# Mutations in a nanobody designed against Acidianus PilT

The target was the twitching motility protein PilT from Acidianus, or possibly one domain of it. All structures and binding effects described here were computed, and none was measured in a laboratory.

Target sequence: MECKCLDTDMLIDFLRGKKEAVNYIEKNKGFSLKTTVVNLFELYYGSFLRGKGKEEVDALKDALDILEFRYPEEAGKEFAELSKNGEIIDVRDLLIGVIARENGCTIVTGNAKHFSRINGLKVENYKEIR

Starting nanobody (VHH): QVQLQESGGGLVQAGGSLRLSCTYSGQTSSIFAMGWFRQAPGKERETVATIWPYLDVTQYADAVKGRFTISRDNAKDTVYLEMNSLKPEDTAVYYCASRSLDDEDYTFDNWGQGTQVTVSS

In silico complex, binder last:
């Protein structure tokens, strides 16, 4: 079961019409394209700070499958393990990564190093794929 | 350098229908999104409907949901607005606009001249 979970930076680039993000979406329309409720939160937050872009975020919400947060135990375990190893991760990136992993998705991001710390998570950089 | 030309406006009775057309030309490969906007006298221009080809999504203002339909015919380089169940408050100049790739501010940067729609009671 192949799915692509699109991270916030990828989605922002897409909404701006950046070629790498647009090309990625076009090449991967045969995949299940998803994002998380945490990513959607980040997009709406940014739109309200700027005073514009809500309609664009609404279009993404209508087009993508939005993954819910249903994995508090798994996220807590992952966060604790990273903390024990002295590895620092933003809690939002942790939640996004765990949601993607538990749904069997590859996370698609321009900042792969943050997500590569999460055990068992497949990571793909849309800027490095043509 | 996208050029847009609207047509199909006119006078119609309340409850009637119109189909607006917007032909686009020039550097059309740079089009990321298109939309219909309207401006009534003394009011600010407002979004009516948008179409997002890369997402296969259409969006509508609440005031027109269920009555208006935006569509695109890529073979004819045309975007349509089908307007049904028209009301006097739909009276406005209707504009077609497009948004280019690589637009940091989400700006519709190409605009047609507009076409008048007048709905009489």
């Amino acid at each position: 079961m192949e799915c692509k979970c699109l991270d916030t930076d990828m989605l922002i680039d897409f909404l701006r019409g950046k070629k790498e993000a647009v090309n990625y979406i076009e090449k991967n329309k045969g995949f299940s394209l998803k994002t998380t409720v945490v990513n959607l939160f980040e997009l709406y937050y940014g739109s309200f700070l700027r005073g514009k872009g809500k309609e664009e975020v609404d279009a993404l919400k209508d087009a993508l499958d939005i993954l819910e947060f249903r994995y508090p135990e798994e996220a807590g375990k992952e966060f604790a393990e990273l903390s024990k190893n002295g590895e620092i991760i933003d809690v939002r990136d942790l939640l996004i990564g765990v949601i993607a992993r538990e749904n069997g998705c590859t996370i698609v991001t321009g900042n792969a190093k943050h997500f590569s710390r999460i055990n068992g998570l497949k990571v793909e950089n849309y800027k490095e794929i043509r | 350098q996208v050029q847009l030309q609207e047509s199909g406006g006119g006078l119609v009775q309340a409850g009637g229908s119109l189909r607006l057309s917007c032909t686009y030309s020039g550097q059309t490969s740079s089009i990321f999104a298109m939309g219909w906007f309207r401006q009534a006298p003394g009011k600010e221009r407002e979004t009516v409907a948008t179409i997002w080809p890369y997402l296969d999504v259409t969006q509508y203002a609440d005031a027109v949901k269920g009555r208006f339909t935006i569509s695109r015919d890529n073979a004819k380089d045309t975007v349509y607005l089908e307007m049904n169940s028209l009301k006097p408050e739909d009276t406005a100049v209707y504009y077609c606009a497009s948004r280019s790739l690589d637009d940091e501010d989400y700006t519709f940067d190409n605009w047609g001249q507009g076409t008048q729609v007048t709905v009489s009671s």

The site comprised a largely nonpolar helical surface (target Phe14, Leu15, Val22, Ala59, Leu60 and Ala63), bordered by basic residues (Arg16, Lys18, Lys19, Arg50 and Lys52) and acidic ones (Glu26, Glu55, Glu56, Asp58 and Asp62). Numbering is sequential along each chain and follows no antibody scheme. All mutations were in the nanobody, and each variant was built on and compared with the template, the best design up to that point.

## E104D

Glu104, in CDR3, hydrogen-bonded through its backbone to target Arg50. Shortening it to aspartate gave a better predicted binder, which became the template. Asp104 formed a salt bridge with target Lys18, suggesting that the shorter side chain placed its charge more favorably.

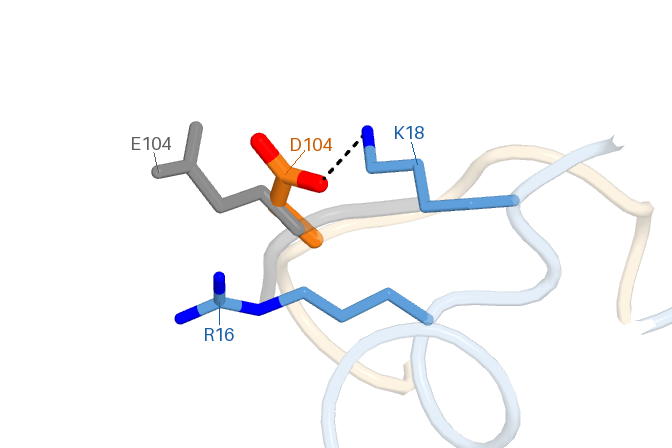
E104D beside target Arg16 and Lys18, with the old side chain in gray, the new one in orange and target residues in blue. In every panel, a dashed line is a polar contact in that particular model; the text goes by what most predictions agree on, which may be fewer bonds.

## Y54I and D103S

Tyr54, in CDR2, lay against target Phe14, Val22 and Glu26, while Asp103, in CDR3, shared a backbone hydrogen bond with target Arg16. The variant scored below the template. Ile54 kept those neighbors and reached target Ile25 and Lys29, but Ser103 only grazed Arg16 and Lys18, and nanobody Asp102 also lost its backbone bond to Arg16. Disturbed backbone pairing may have outweighed the gains, although neither mutation was tested alone.

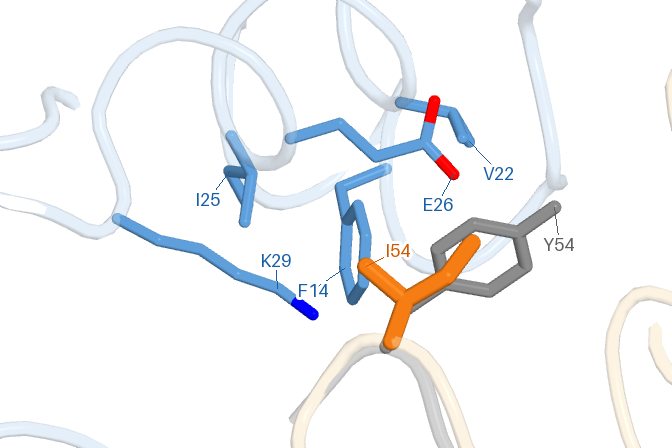
Y54I with target Phe14, Val22, Ile25, Glu26 and Lys29.

## V57N and D102E

Val57, in CDR2, contacted target Ala59, Asp62 and Ala63. Asp102, in CDR3, paired with the backbone of target Arg16 and Gly17 and formed a salt bridge with Lys18. The modelled interaction got stronger, and both mutations were carried forward. Asn57 retained only Ala63, whereas Glu102 preserved the earlier interactions, packed against Lys18 and hydrogen-bonded to the Lys19 backbone. Glutamate's longer reach was a plausible explanation, though its contribution was not isolated.

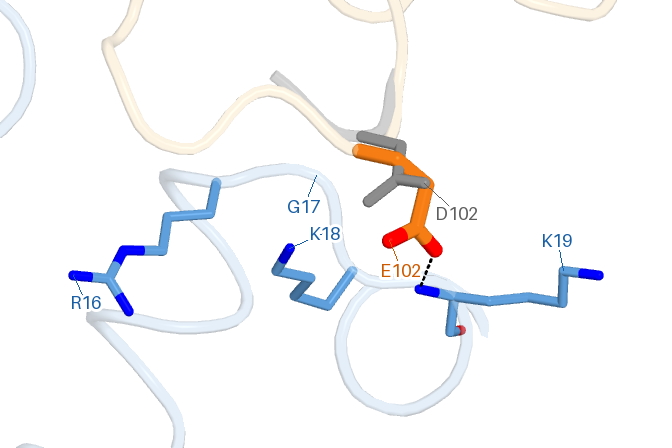
D102E with target Arg16, Gly17, Lys18 and Lys19.

## E102D and Y106F

Glu102 lay along target Arg16 to Lys19, and Tyr106, also in CDR3, rested on target Leu15, Arg16, Gly53 and Glu56. Together, the mutations were predicted to be deleterious. Asp102 kept only the backbone pairing, Phe106 exchanged Glu56 for Arg50, and nanobody Asp105 lost its salt bridge to target Lys52. Poorer charge pairing probably contributed, but the loss could have come from either mutation.

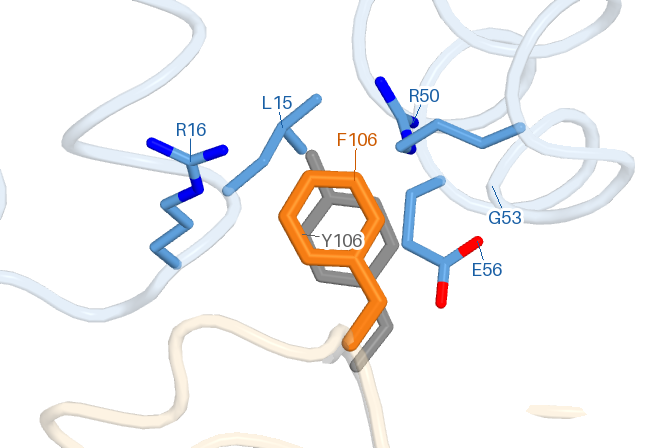
Y106F with target Leu15, Arg16, Arg50, Gly53 and Glu56.

## Y54F and L55W

Tyr54 covered target Phe14, Val22 and Glu26, and its neighbor Leu55 nestled among target Phe14, Ala59, Leu60 and Ala63. This variant was a much poorer predicted binder and could not be placed reliably on the target. Tryptophan may have been too bulky for the space leucine filled, although removal of the tyrosine hydroxyl could also have mattered.

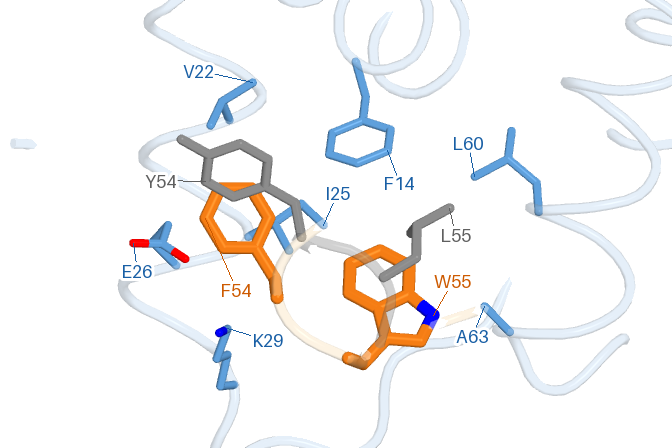
L55W and Y54F, overlaid on the template's pose, near target Phe14, Val22, Glu26, Leu60 and Ala63.

## L101N and Y106R

In CDR3, Leu101 touched target Gly17 and Val22, and Tyr106 spanned target Leu15, Arg16, Gly53 and Glu56. The modelled interaction became much weaker. Asn101 made only marginal contact, and Arg106 gained a salt bridge with Glu56 but sat close to target Arg16 and Arg50. Lost nonpolar packing and repulsion between positive charges were both likely costs.

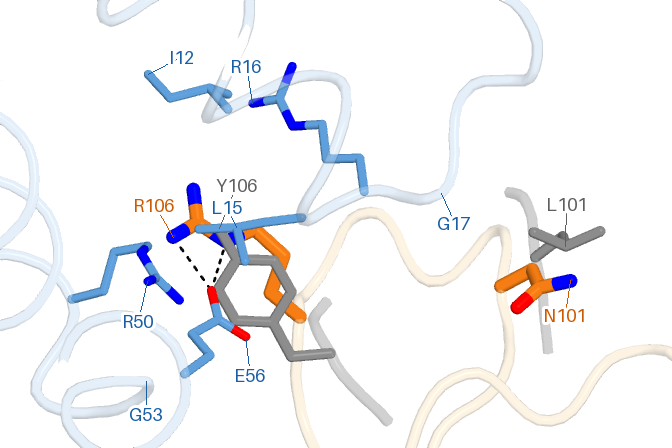
Y106R and L101N near target Leu15, Arg16, Gly17, Arg50 and Glu56.

## E102D and D105G

Glu102 engaged target Arg16 to Lys19, while Asp105 held target Lys52 through a salt bridge and a backbone hydrogen bond. The pair was expected to hurt binding considerably. Asp102 lost Arg16 and Lys18, Gly105 scarcely reached Lys52, and nanobody Tyr106 no longer touched target Gly53. The loop had apparently lost electrostatic anchors, and glycine may also have made it more flexible.

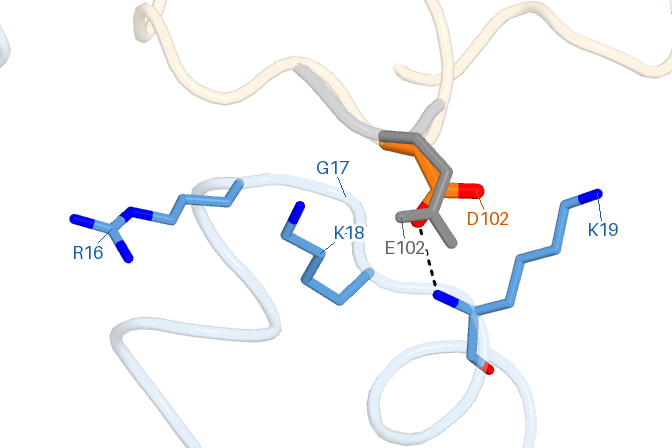
E102D with target Arg16, Gly17, Lys18 and Lys19.

## N57A and Y106Q

Asn57 contacted target Ala63, and the Tyr106 ring lay against target Leu15, Arg16, Gly53 and Glu56. The result was a poorer predicted binder. Ala57 merely brushed the target, and Gln106 kept only Leu15 and Arg16. Nanobody Asp105 lost its salt bridge to target Lys52, although nanobody Asp56 gained one to target Lys29. Reduced packing at either mutated position could have been responsible.

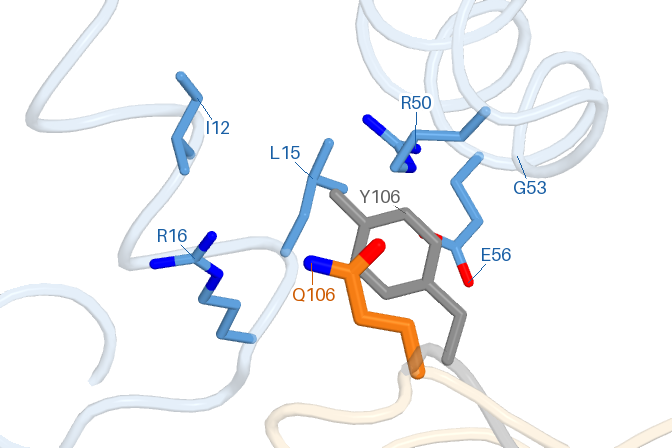
Y106Q near target Leu15, Arg16, Arg50, Gly53 and Glu56.

## E102H

Glu102 combined backbone hydrogen bonds along target Arg16, Gly17 and Lys19 with a salt bridge to Lys18. With histidine in its place, the variant scored far below the template, and its binding mode was uncertain. This single mutation suggested that the lysine-bearing segment favored a carboxylate, which a largely neutral ring could not replace.

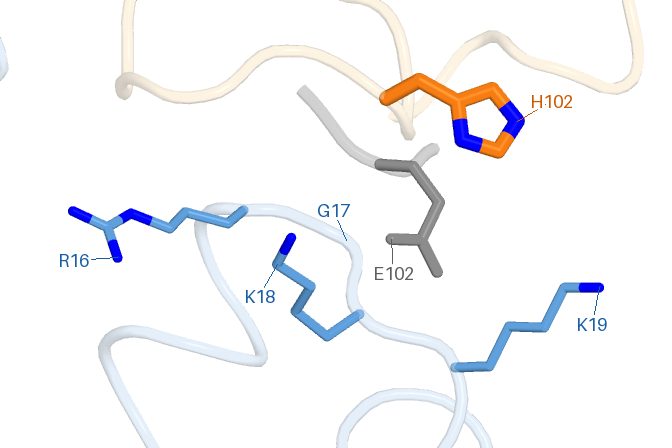
E102H with target Arg16, Gly17, Lys18 and Lys19.

## W52R and D103N

Trp52, in CDR2, packed against target Leu15, Glu56 and Ala59, and Asp103 bonded to the backbone of target Arg16. These mutations were predicted to be beneficial, and the variant became the template. Arg52 formed a salt bridge with Glu56 while still touching Ala59, and Asn103 preserved the backbone bond. Nanobody Tyr106 gained a hydrogen bond to target Arg50, and nanobody Gln59 switched from target Asp62 to the Glu55 backbone. Charge complementarity at Glu56 was a likely benefit, although W52R was never tested separately.

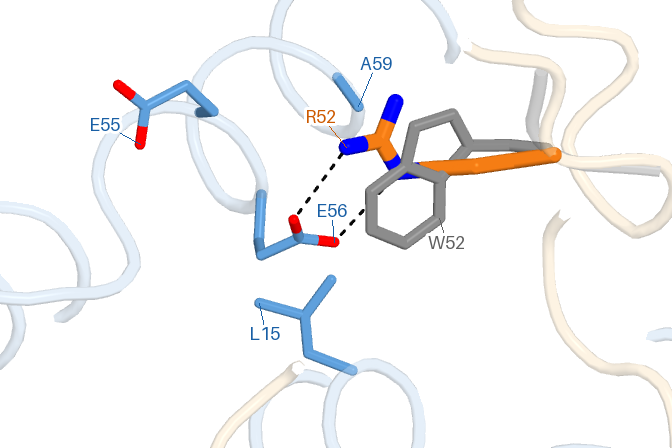
W52R with target Leu15, Glu55, Glu56 and Ala59.

## L55S and R99P

Leu55 filled the space between target Phe14, Ala59, Leu60 and Ala63. Arg99, in CDR3, hydrogen-bonded to the target Leu15 backbone and paired with Glu56. The combination was predicted to be strongly deleterious, leaving no dependable model of the complex. Serine presumably left the nonpolar patch uncovered, while proline could supply neither of arginine's interactions and may have distorted the loop.

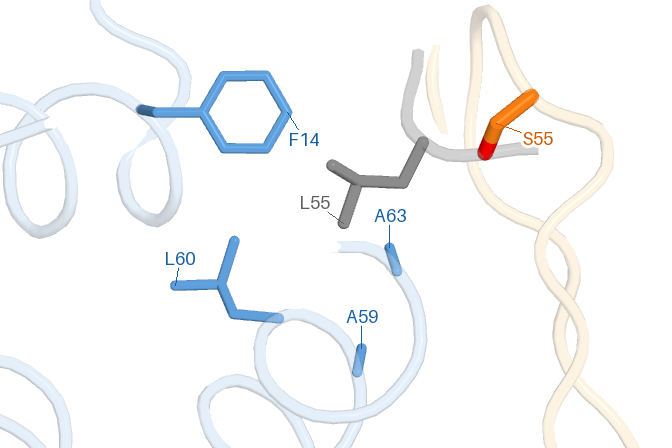
L55S, overlaid on the template's pose, with target Phe14, Ala59, Leu60 and Ala63.

## T107E and F108W

Neither Thr107 nor Phe108, late in CDR3, made persistent contact with the target. The variant scored about level with the template, which was retained. The new side chains also stayed clear of the interface, which probably explained the tolerance.

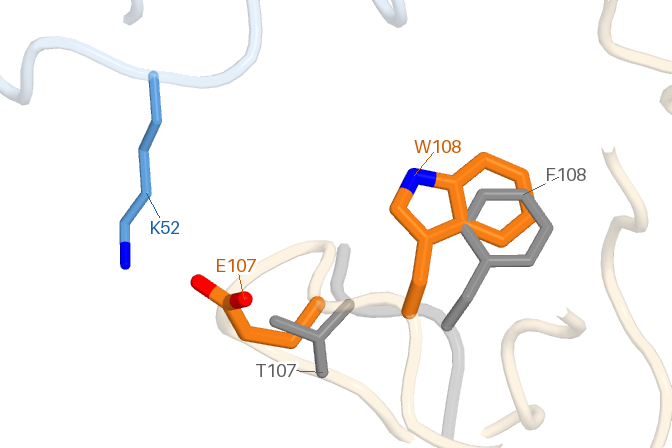
T107E and F108W with target Lys52.

## S100D

Ser100 lay between the contacting CDR3 residues Arg99 and Leu101 but had no consistent partner on the target. Aspartate was predicted to be neutral and was not adopted. It too found no partner, suggesting that added negative charge did little when out of reach of a basic target residue.

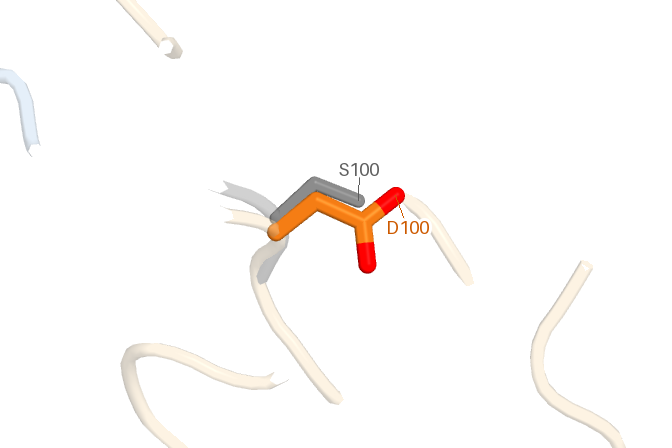
S100D, with no target residue near enough to be drawn.

## Y54D

The Tyr54 ring rested on target Phe14, Val22 and Glu26. Aspartate made the modelled interaction far weaker. Asp54 lost Val22 and brought its negative charge close to Glu26, while nanobody Leu55 lost contact with target Ala59 and Leu60. Repulsion and the missing ring probably loosened CDR2 together.

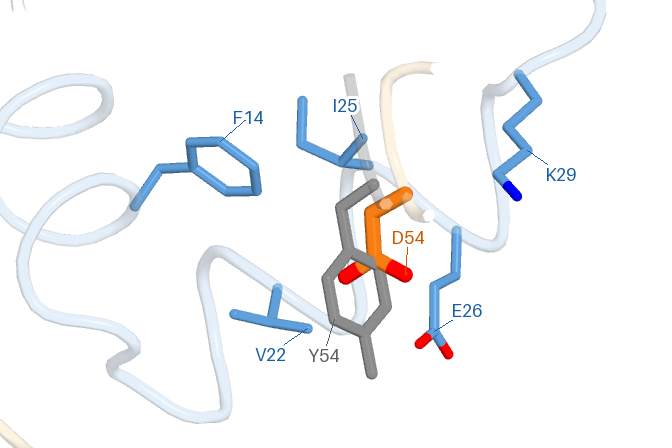
Y54D with target Phe14, Val22, Ile25, Glu26 and Lys29.

## N103K and D105Q

Asn103 paired with the target Arg16 backbone, and Asp105 formed salt bridges with target Arg50 and Lys52. Binding was expected to suffer greatly, and no trustworthy pose emerged. Adding a positive charge while removing a negative one was probably a poor match for this basic surface, though the separate effects were unresolved.

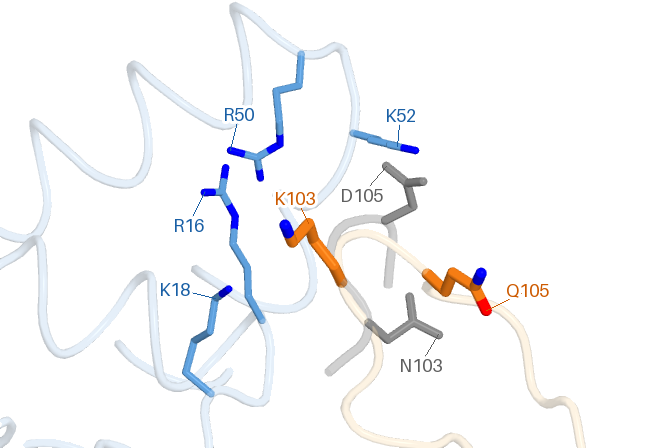
D105Q and N103K with target Arg16, Lys18, Arg50 and Lys52.

## T107E and D109N

Thr107 and Asp109, both in CDR3, lacked stable contacts with the target. Predicted binding was essentially unchanged, and the template was kept. Glu107 only skimmed target Lys52 and Asn109 remained unengaged, so both positions appeared peripheral.

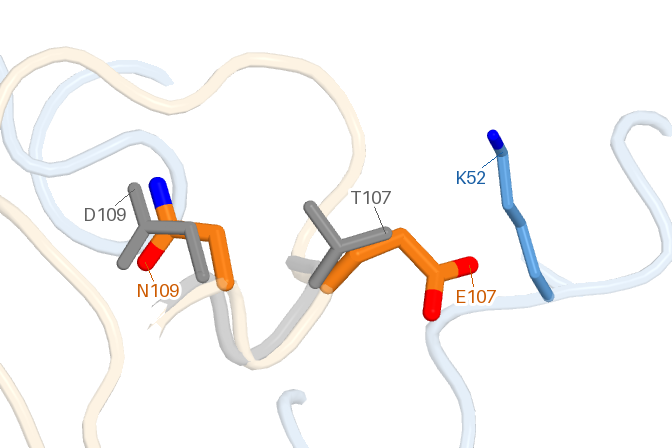
T107E and D109N with target Lys52.

## Final design

The best design carried W52R, V57N, D102E, D103N and E104D. It was a far better predicted binder than the starting nanobody, and its interface was modelled with confidence.

Final sequence: QVQLQESGGGLVQAGGSLRLSCTYSGQTSSIFAMGWFRQAPGKERETVATIRPYLDNTQYADAVKGRFTISRDNAKDTVYLEMNSLKPEDTAVYYCASRSLENDDYTFDNWGQGTQVTVSS

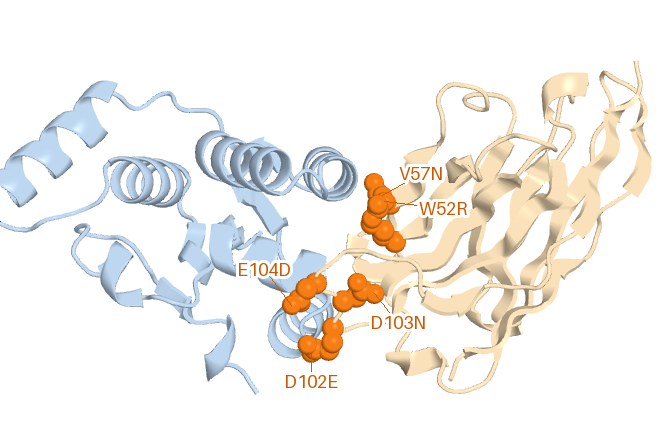
The final complex, with the target in pale blue, the nanobody in pale orange and side chains that differ from the start as orange spheres.

## What the predictions favored

The models favored hydrophobic cover over the target's nonpolar surface, provided by an aromatic ring at nanobody position 54, leucines at 55 and 101, and Phe32 in CDR1, which was never varied. Nanobody Tyr106 spanned target Leu15, Arg16, Gly53 and Glu56. Variants replacing Leu55, Leu101 or Tyr106 all scored lower, though each carried a second mutation.

Around this core, the predictions favored complementary charges. Nanobody Glu102 and Asp104 faced target Lys18, Asp105 faced target Arg50 and Lys52, and nanobody Arg52 and Arg99 met target Glu56. Nanobody Glu102 and Asn103 also paired with the target backbone at Arg16 and Gly17, while positions 100 and 107 to 109 offered no predicted gain from the substitutions tried.

The results argued against an acid at position 54 beside target Glu26, loss of the carboxylate at 102 or 105, positive charge at 103 or 106, and large changes in size at 55. Of these, only the cautions at 54 and 102 rested on single mutations.